# Shaping a minibinder for a bacterial DUF5615 protein

The target is a bacterial DUF5615 domain-containing protein: MKILLDNCVDWRLARSLPDHEVAHARELGWQALTNGRLLTAAEEDGFAVIVTVDKNFRFQQNPDGRSISVVTLSPVLVKLEELLPLIPQLNEVLAKLEAGSFTVIN

We start from a helical minibinder of 82 residues: MSRAEALRRLKALFKDFQNKVSDLWLGDVPDRDEALREIERAREAVVRELERVVPALTAEDAADFRKRIGRLYAFYRELRAQ

The predicted pose of the binder on its target:
Amino acid sequence: MKILLDNCVDWRLARSLPDHEVAHARELGWQALTNGRLLTAAEEDGFAVIVTVDKNFRFQQNPDGRSISVVTLSPVLVKLEELLPLIPQLNEVLAKLEAGSFTVIN
Amino acid sequence: MSRAEALRRLKALFKDFQNKVSDLWLGDVPDRDEALREIERAREAVVRELERVVPALTAEDAADFRKRIGRLYAFYRELRAQ
């Protein structure tokens, strides 16, 4: 599926998702968009899911009714070595992903 | 060749181009000048392959790859100028 990594997610995480089409917000010039504008831009560009580390995303935006979903990764520290152990759970969520869903992985 | 095989080839080349640009951005390159040359070669490889396999693609496939290549290269040009 087509996955967007939010700006605060280490771009190298994409290398652990080889079966997906992954883009990073910095690649697209979207690094400064608010969460609502990010959802809209990603949906319009055909992304199925935004992967973020922003724990406040769920309190600011609800993807319900949209074609795009949000997955929040919630490690203790936001760095690559803390994100990599979450990949198995992320893959499980992506395999069952429903449009407009919101999921937290920790 | 099939559409599926053409997409696999393009996706692999595009991922290589993408990884090289992200390595430059993250400062994970031992030699900046060599990294710049490698990125240019990776871009040329994906563009050349896209042109070669266009007959196997839908118009939407080709347009999507051109858009992604252009966006990533524009970001790279910003990095190169710094």
């Amino acid at each position: 599926m087509k996955i967007l990594l939010d700006n605060c997610v280490d771009w190298r995480l994409a290398r652990s998702l080889p079966d997906h089409e992954v883009a990073h917000a910095r690649e697209l010039g979207w690094q400064a968009l608010t969460n609502g504008r990010l959802l809209t831009a990603a949906e319009e560009d055909g992304f199925a899911v935004i992967v973020t580390v922003d724990k406040n995303f769920r309190f600011q935006q609800n993807p319900d009714g949209r074609s795009i979903s949000v997955v929040t990764l919630s490690p203790v520290l936001v760095k690559l070595e803390e994100l990599l152990p979450l990949i198995p759970q992320l893959n499980e969520v992506l395999a069952k992903l429903e449009a407009g869903s919101f999921t937290v992985i920790n | 060749m099939s559409r599926a095989e053409a997409l696999r080839r393009l996706k692999a080349l595009f991922k290589d181009f993408q990884n090289k640009v992200s390595d430059l951005w993250l400062g994970d390159v031992p030699d900046r000048d060599e990294a710049l040359r490698e990125i240019e070669r990776a871009r040329e490889a994906v563009v050349r392959e896209l042109e070669r396999v266009v007959p196997a693609l839908t118009a939407e496939d080709a347009a999507d790859f051109r858009k992604r290549i252009g966006r990533l290269y524009a970001f790279y040009r910003e990095l190169r100028a710094q």

The target's site mixes charged and greasy surfaces. Trp11 offers a broad ring beside Asp10, Arg12 and Arg15. Pro18 and the strand residue Val22 expose backbone for hydrogen bonding, Glu21, Glu27 and Asp45 supply negative charge, and Arg26 and Leu28 offer side chains to lean against. The binder meets this site mainly with helices 1 and 3.

Every structure and every verdict on binding here is computed, and none is measured. Each trial alters the best design so far, which we call the current lead, and replacements always refer to the binder.

## 1. Lys11His/Lys15Arg

Tighter or looser binding after Lys11His/Lys15Arg, both in helix 1? Tighter, the prediction says. Lys11 has no stable partner, whereas His11 rests against the target's Glu21. The binder's Arg15 keeps the lysine's hydrogen bond to the backbone of target Pro18. The added packing may help, but we cannot divide the credit. Both replacements go forward.

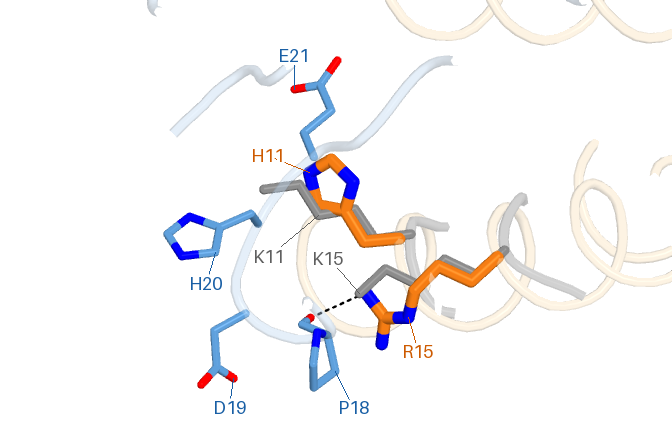
Lys11His/Lys15Arg near target Pro18 and Glu21, with old side chains gray, new ones orange and target residues blue. Dashes in these pictures mark polar contacts in a single prediction; the description keeps to bonds found in a majority of the models.

## 2. Arg71Trp/Glu78Lys

Is predicted binding preserved, improved, or reduced following Arg71Trp/Glu78Lys in helix 3? Greatly reduced. Trp71 still touches target Leu28 but loses arginine's salt bridge to target Asp45, and Lys78 gives up the bridge to target Arg26. The lost charge pairs may matter, or the bulky ring may simply fit poorly. The current lead stays.

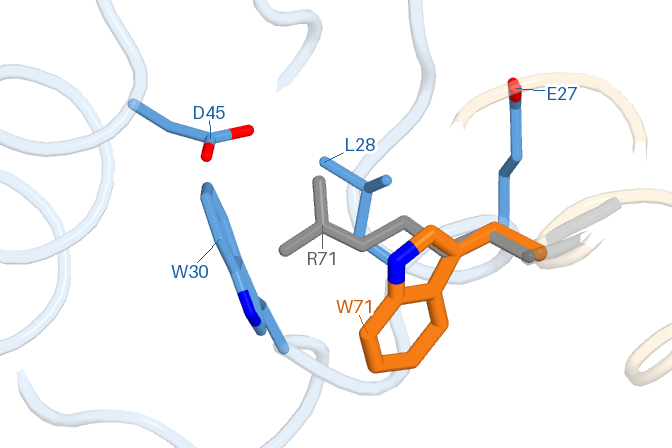
Arg71Trp beside target Leu28, Trp30 and Asp45.

## 3. Asp23Asn/Arg68Tyr

What is your best estimate: does Asp23Asn/Arg68Tyr strengthen, weaken or preserve binding? Weakens it sharply, by this prediction. In the current lead, Asp23 pairs with target Arg15, while Arg68 in helix 3 holds the target's Glu21 and Val22 backbone. Removing both charges plausibly undoes that matching, but the variant cannot be placed reliably, so its contacts are unknown.

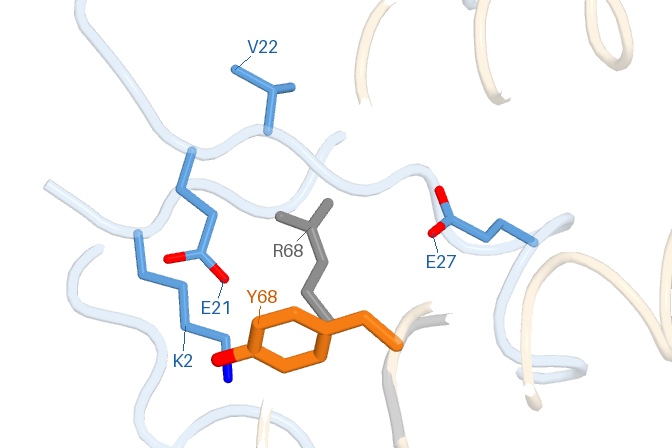
Arg68Tyr, overlaid on the earlier pose, near target Glu21, Val22 and Glu27.

## 4. Leu26Glu/Phe75Trp

Your call on Leu26Glu/Phe75Trp: keep, cut, or indifferent? Cut; modelled binding worsens greatly. Leu26 in helix 1 lies against target Arg12, and Phe75 in helix 3 against target Trp11 and Arg26. No trustworthy pose emerges for the variant. We can only suspect that glutamate packs poorly or that the larger ring crowds its neighbours.

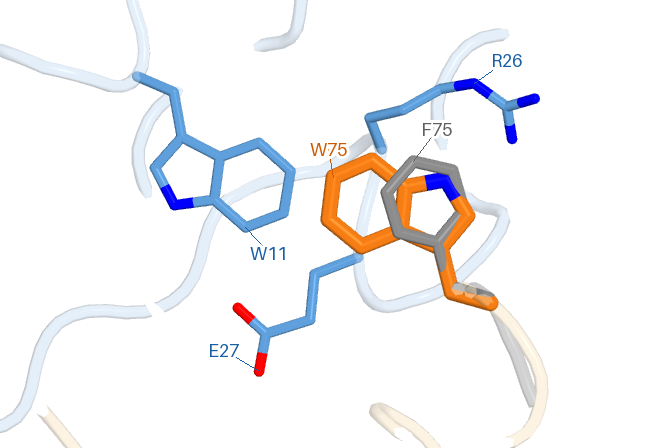
Phe75Trp, overlaid on the earlier pose, near target Trp11, Arg26 and Glu27.

## 5. Arg15Trp/Ser22Thr

Tighter or looser after Arg15Trp/Ser22Thr in helix 1? Much looser, as computed. Trp15 spreads over the target's Ala14, Arg15, Leu17 and Pro18 but drops the hydrogen bond to Pro18. Thr22 stays on target Trp11 without serine's bond to target Arg15, and the binder's Arg68 releases the target's Val22 backbone. Extra surface apparently fails to repay those backbone bonds.

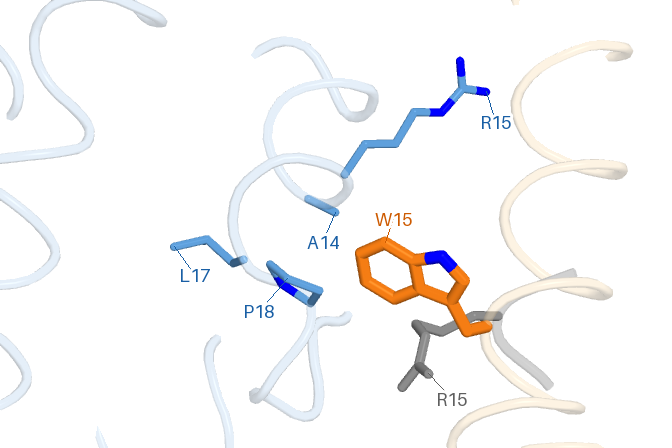
Arg15Trp beside target Ala14, Arg15, Leu17 and Pro18.

## 6. His11Arg/Asn19Glu

Does His11Arg/Asn19Glu in helix 1 leave binding preserved, improved, or reduced? Reduced, in the prediction. Arg11 turns packing against target Glu21 into a salt bridge. Glu19 still touches target Arg15, but its backbone no longer bonds to it, and the binder's Gln18 slips off target Trp11. A new charge pair does not guarantee a better design.

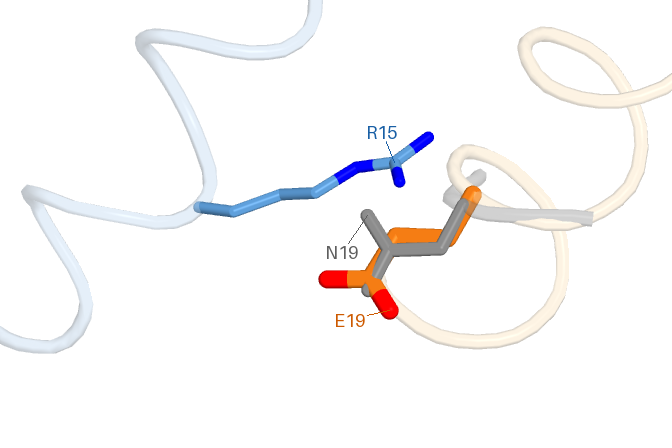
Asn19Glu beside target Arg15.

## 7. Leu26Phe/Phe75Tyr

Would you expect Leu26Phe/Phe75Tyr to strengthen, weaken or preserve binding? It weakens, by the computed estimate. Phe26 extends its reach from target Arg12 to Asp10 and Trp11, and Tyr75 adds a hydrogen bond to target Arg26. However, the binder's Gln18 and Trp25 lose their packing against target Trp11, and Trp25 also leaves target His24. The local gains seem to cost the neighbours.

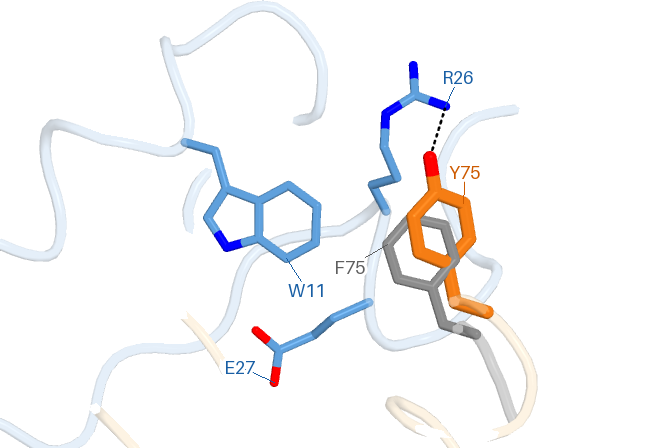
Phe75Tyr beside target Trp11, Arg26 and Glu27.

## 8. Lys67His/Arg68His

Keep, cut, or indifferent for Lys67His/Arg68His in helix 3? Cut; predicted binding falls steeply. Lys67 and Arg68 form salt bridges with the target's Asp45 and Glu21, respectively. Histidine is shorter and mostly neutral, so it probably serves these acids poorly, though the variant's placement is too uncertain to tell.

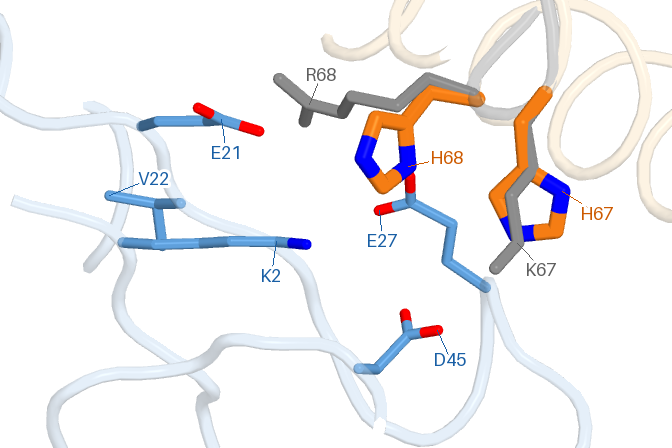
Lys67His/Arg68His, overlaid on the earlier pose, near target Glu21, Val22 and Asp45.

## 9. Lys67Arg/Glu78Lys

Tighter or looser with Lys67Arg/Glu78Lys? Neither, really, in the prediction. Arg67 retains the bridge to target Asp45 while approaching the like charge of target Lys2. Lys78 loses the bridge to target Arg26, and some packing elsewhere lapses. This suggests the Glu78 bridge is dispensable and points to Trp71 as the likelier trouble in trial 2. The current lead stands.

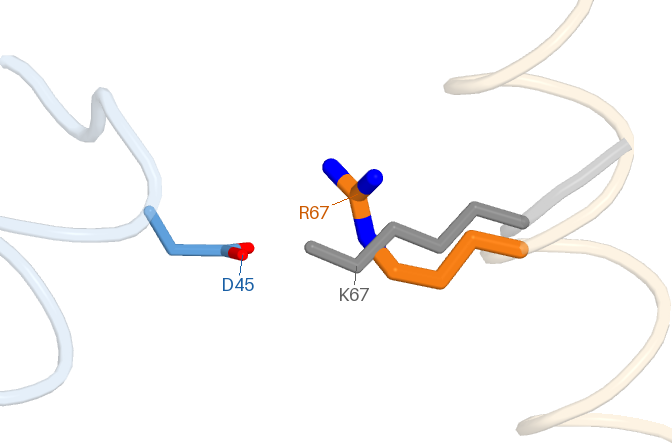
Lys67Arg beside target Asp45.

## 10. Gln18Phe/Asp28Leu

Is modelled binding preserved, improved, or reduced following Gln18Phe/Asp28Leu? Heavily reduced. Gln18 in helix 1 touches target Trp11 and hydrogen bonds to the target's Val22 backbone and Glu27. Asp28, in a binder loop, pairs with target Arg12. Greasy side chains cannot supply those polar links, which is a likely cause, although the variant has no dependable pose.

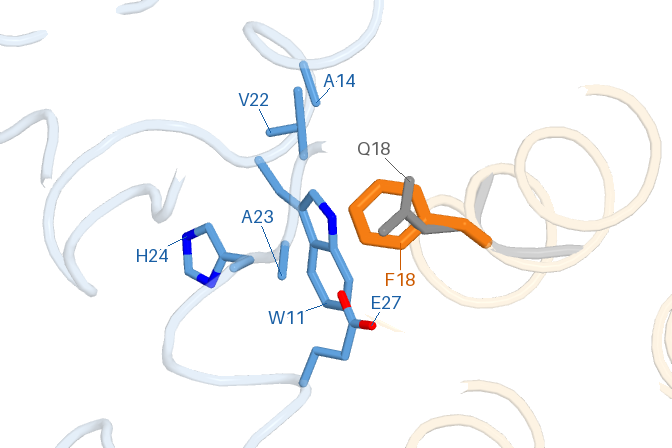
Gln18Phe, overlaid on the earlier pose, near target Trp11, Val22 and Glu27.

## 11. Ser22Val/Leu26Tyr

Your best estimate for Ser22Val/Leu26Tyr: stronger, weaker or unchanged binding? Stronger, by this prediction. Val22 trades serine's hydrogen bond to target Arg15 for packing across target Trp11 and Arg12. Where leucine meets only Arg12, Tyr26 covers the target's Asp10, Trp11 and Arg12, and hydrogen bonds to Asp10 and the Trp11 backbone. A ring with a polar tip seems suited to this patch, though either replacement could drive the gain. Both join the current lead.

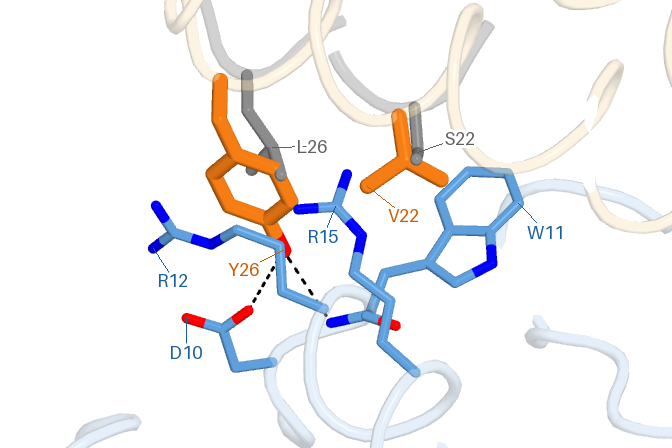
Ser22Val/Leu26Tyr beside target Asp10, Trp11, Arg12 and Arg15.

## 12. Lys67Gly/Leu72Thr

What is the call on Lys67Gly/Leu72Thr in helix 3: keep, cut, or indifferent? Cut; computed binding is far worse. Gly67 abandons target Asp45, and Thr72 exchanges packing against target Trp11 and Glu27 for a hydrogen bond to Glu27. The binder's Tyr26 and Arg68 also lose polar contacts, perhaps because glycine loosens the helix and shifts the fit.

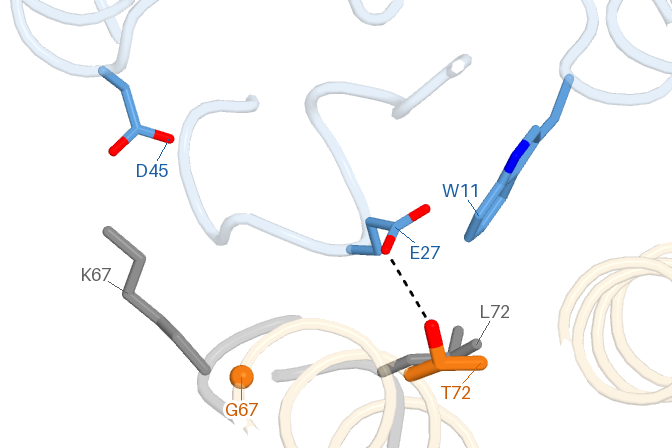
Lys67Gly/Leu72Thr beside target Trp11, Glu27 and Asp45.

## 13. Arg15Lys/Arg68Tyr

Tighter or looser after Arg15Lys/Arg68Tyr? Far looser, as modelled, with no credible pose. Lysine at binder position 15 already bonds to target Pro18 in the starting design. Suspicion therefore falls on losing Arg68, which in the current lead engages the target's Glu21, Glu27 and Val22 backbone.

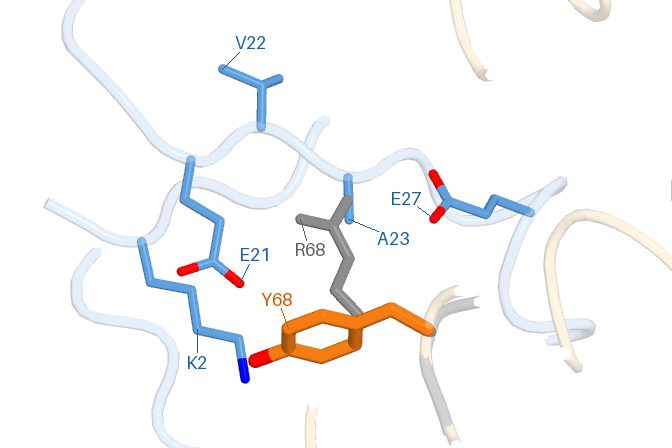
Arg68Tyr, overlaid on the earlier pose, near target Glu21, Val22, Ala23 and Glu27.

## 14. Phe14Tyr/Arg71Gln

Is binding preserved, improved, or reduced by Phe14Tyr/Arg71Gln? Preserved, the prediction says. Phe14 in helix 1 only grazes target Glu27, and tyrosine adds a hydrogen bond there. Gln71 stays against target Leu28 but loses the bridge to target Asp45. Gain and loss may cancel, or both may be small. Neither replacement goes forward.

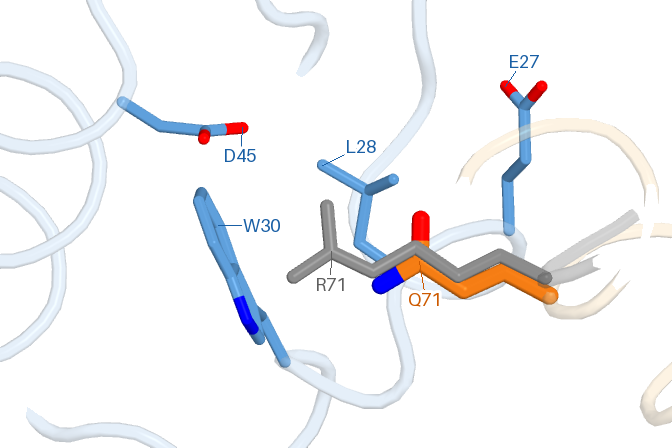
Arg71Gln beside target Glu27, Leu28 and Asp45.

## 15. Arg15Met/Trp25Tyr

Do you expect Arg15Met/Trp25Tyr in helix 1 to strengthen, weaken or preserve binding? It weakens greatly, by the computed estimate. Methionine's side chain cannot donate arginine's hydrogen bond to target Pro18, and tyrosine brings a hydroxyl to where Trp25 meets target Trp11 and Arg26. Either could be responsible, and the variant's pose is too doubtful to decide.

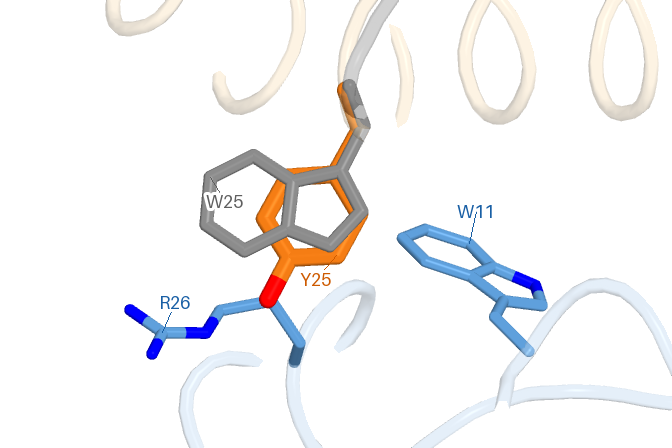
Trp25Tyr, overlaid on the earlier pose, near target Trp11 and Arg26.

## 16. Gln18Glu/Asp23Glu

Keep, cut, or indifferent on Gln18Glu/Asp23Glu? Cut; predicted binding drops a long way. Glu23 maintains the bridge to target Arg15. Glu18 gains a hydrogen bond to target Trp11 but loses those to the target's Val22 and Glu27, and now sets its negative charge beside Glu27. That repulsion looks costly, and the binder's Asn19 also lets go of target Arg15.

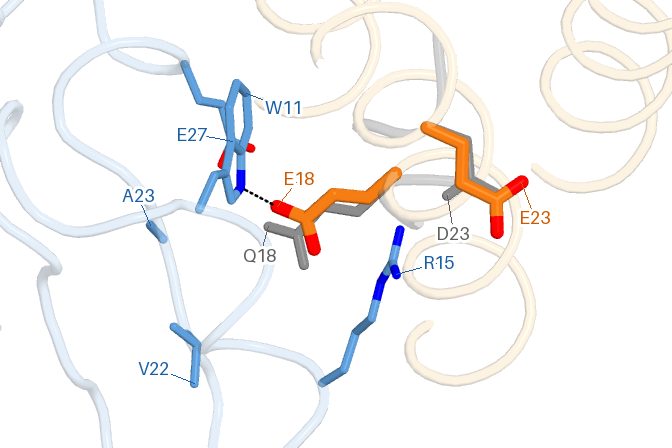
Gln18Glu/Asp23Glu beside target Trp11, Arg15, Val22 and Glu27.

## 17. Trp25Phe/Asp64Ala

Tighter or looser following Trp25Phe/Asp64Ala? Tighter, as computed. Phe25 meets target Trp11 and Arg26 just as tryptophan does, and position 64 in helix 3 has no lasting contact before or after. The binder's Gln18 and Arg68 even shed contacts, so the interface does not explain the gain. Asp64 sits near target Glu21 in the starting design, so easing repulsion is one guess. Both replacements are kept.

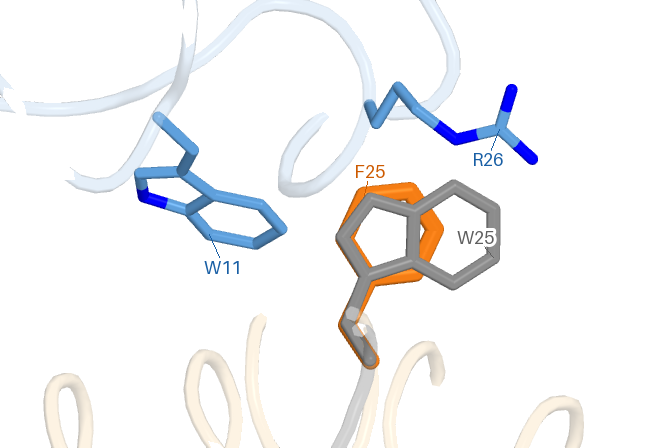
Trp25Phe beside target Trp11 and Arg26.

## 18. Ala45Arg/Val46Leu

Is predicted binding preserved, improved, or reduced after Ala45Arg/Val46Leu in helix 2? Preserved. Neither position engages the target steadily with its old or new side chain, which probably explains the indifference. The current lead is unchanged.

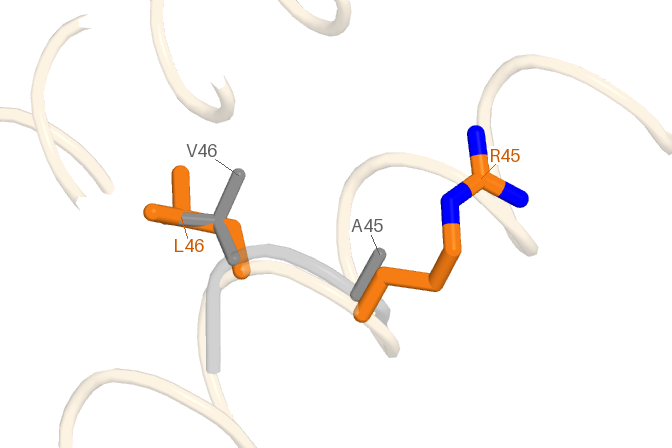
Ala45Arg/Val46Leu, with no target residue near enough to draw.

## What does this target want?

The best design carries Lys11His/Lys15Arg/Ser22Val/Trp25Phe/Leu26Tyr/Asp64Ala. It is predicted to bind far better than the start, with a confidently modelled interface.

Its sequence is: MSRAEALRRLHALFRDFQNKVVDLFYGDVPDRDEALREIERAREAVVRELERVVPALTAEDAAAFRKRIGRLYAFYRELRAQ

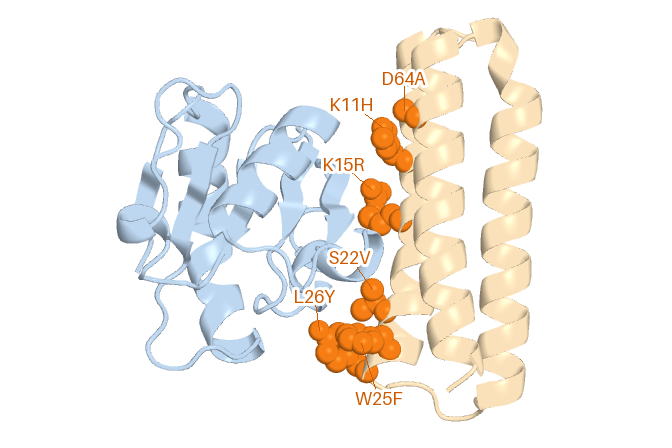
The final complex, with the target pale blue, the binder pale orange and side chains that differ from the start as orange spheres.

Because the replacements come in pairs, lessons about single positions remain inferences. Around the target's Trp11, the predictions favor close hydrophobic packing from the binder's Val22, Phe25, Leu72 and Phe75, with Tyr26 supplying both a ring and hydrogen bonds. They also favor donors that reach the target's backbone: binder Arg15 to Pro18, and binder Gln18 and Arg68 to Val22.

Around that core, they favor matching charges. The binder's Asp23 and Asp28 face target Arg15 and Arg12, its Lys67 faces target Asp45, and its Arg68 pairs with target Glu21, where His11 also rests. The charges at binder positions 71 and 78 look more negotiable, and positions 45 and 46 tolerate the changes tried.

What should we avoid in the binder? The predictions disfavor designs that replace Arg68, put a hydrophobe at 15, put an acid or a ring at 18, place tryptophan at 71, enlarge Phe75, or trim Lys67 and Leu72 together. They tend to reward added packing when the backbone hydrogen bonds and the neighbouring side chains stay in place.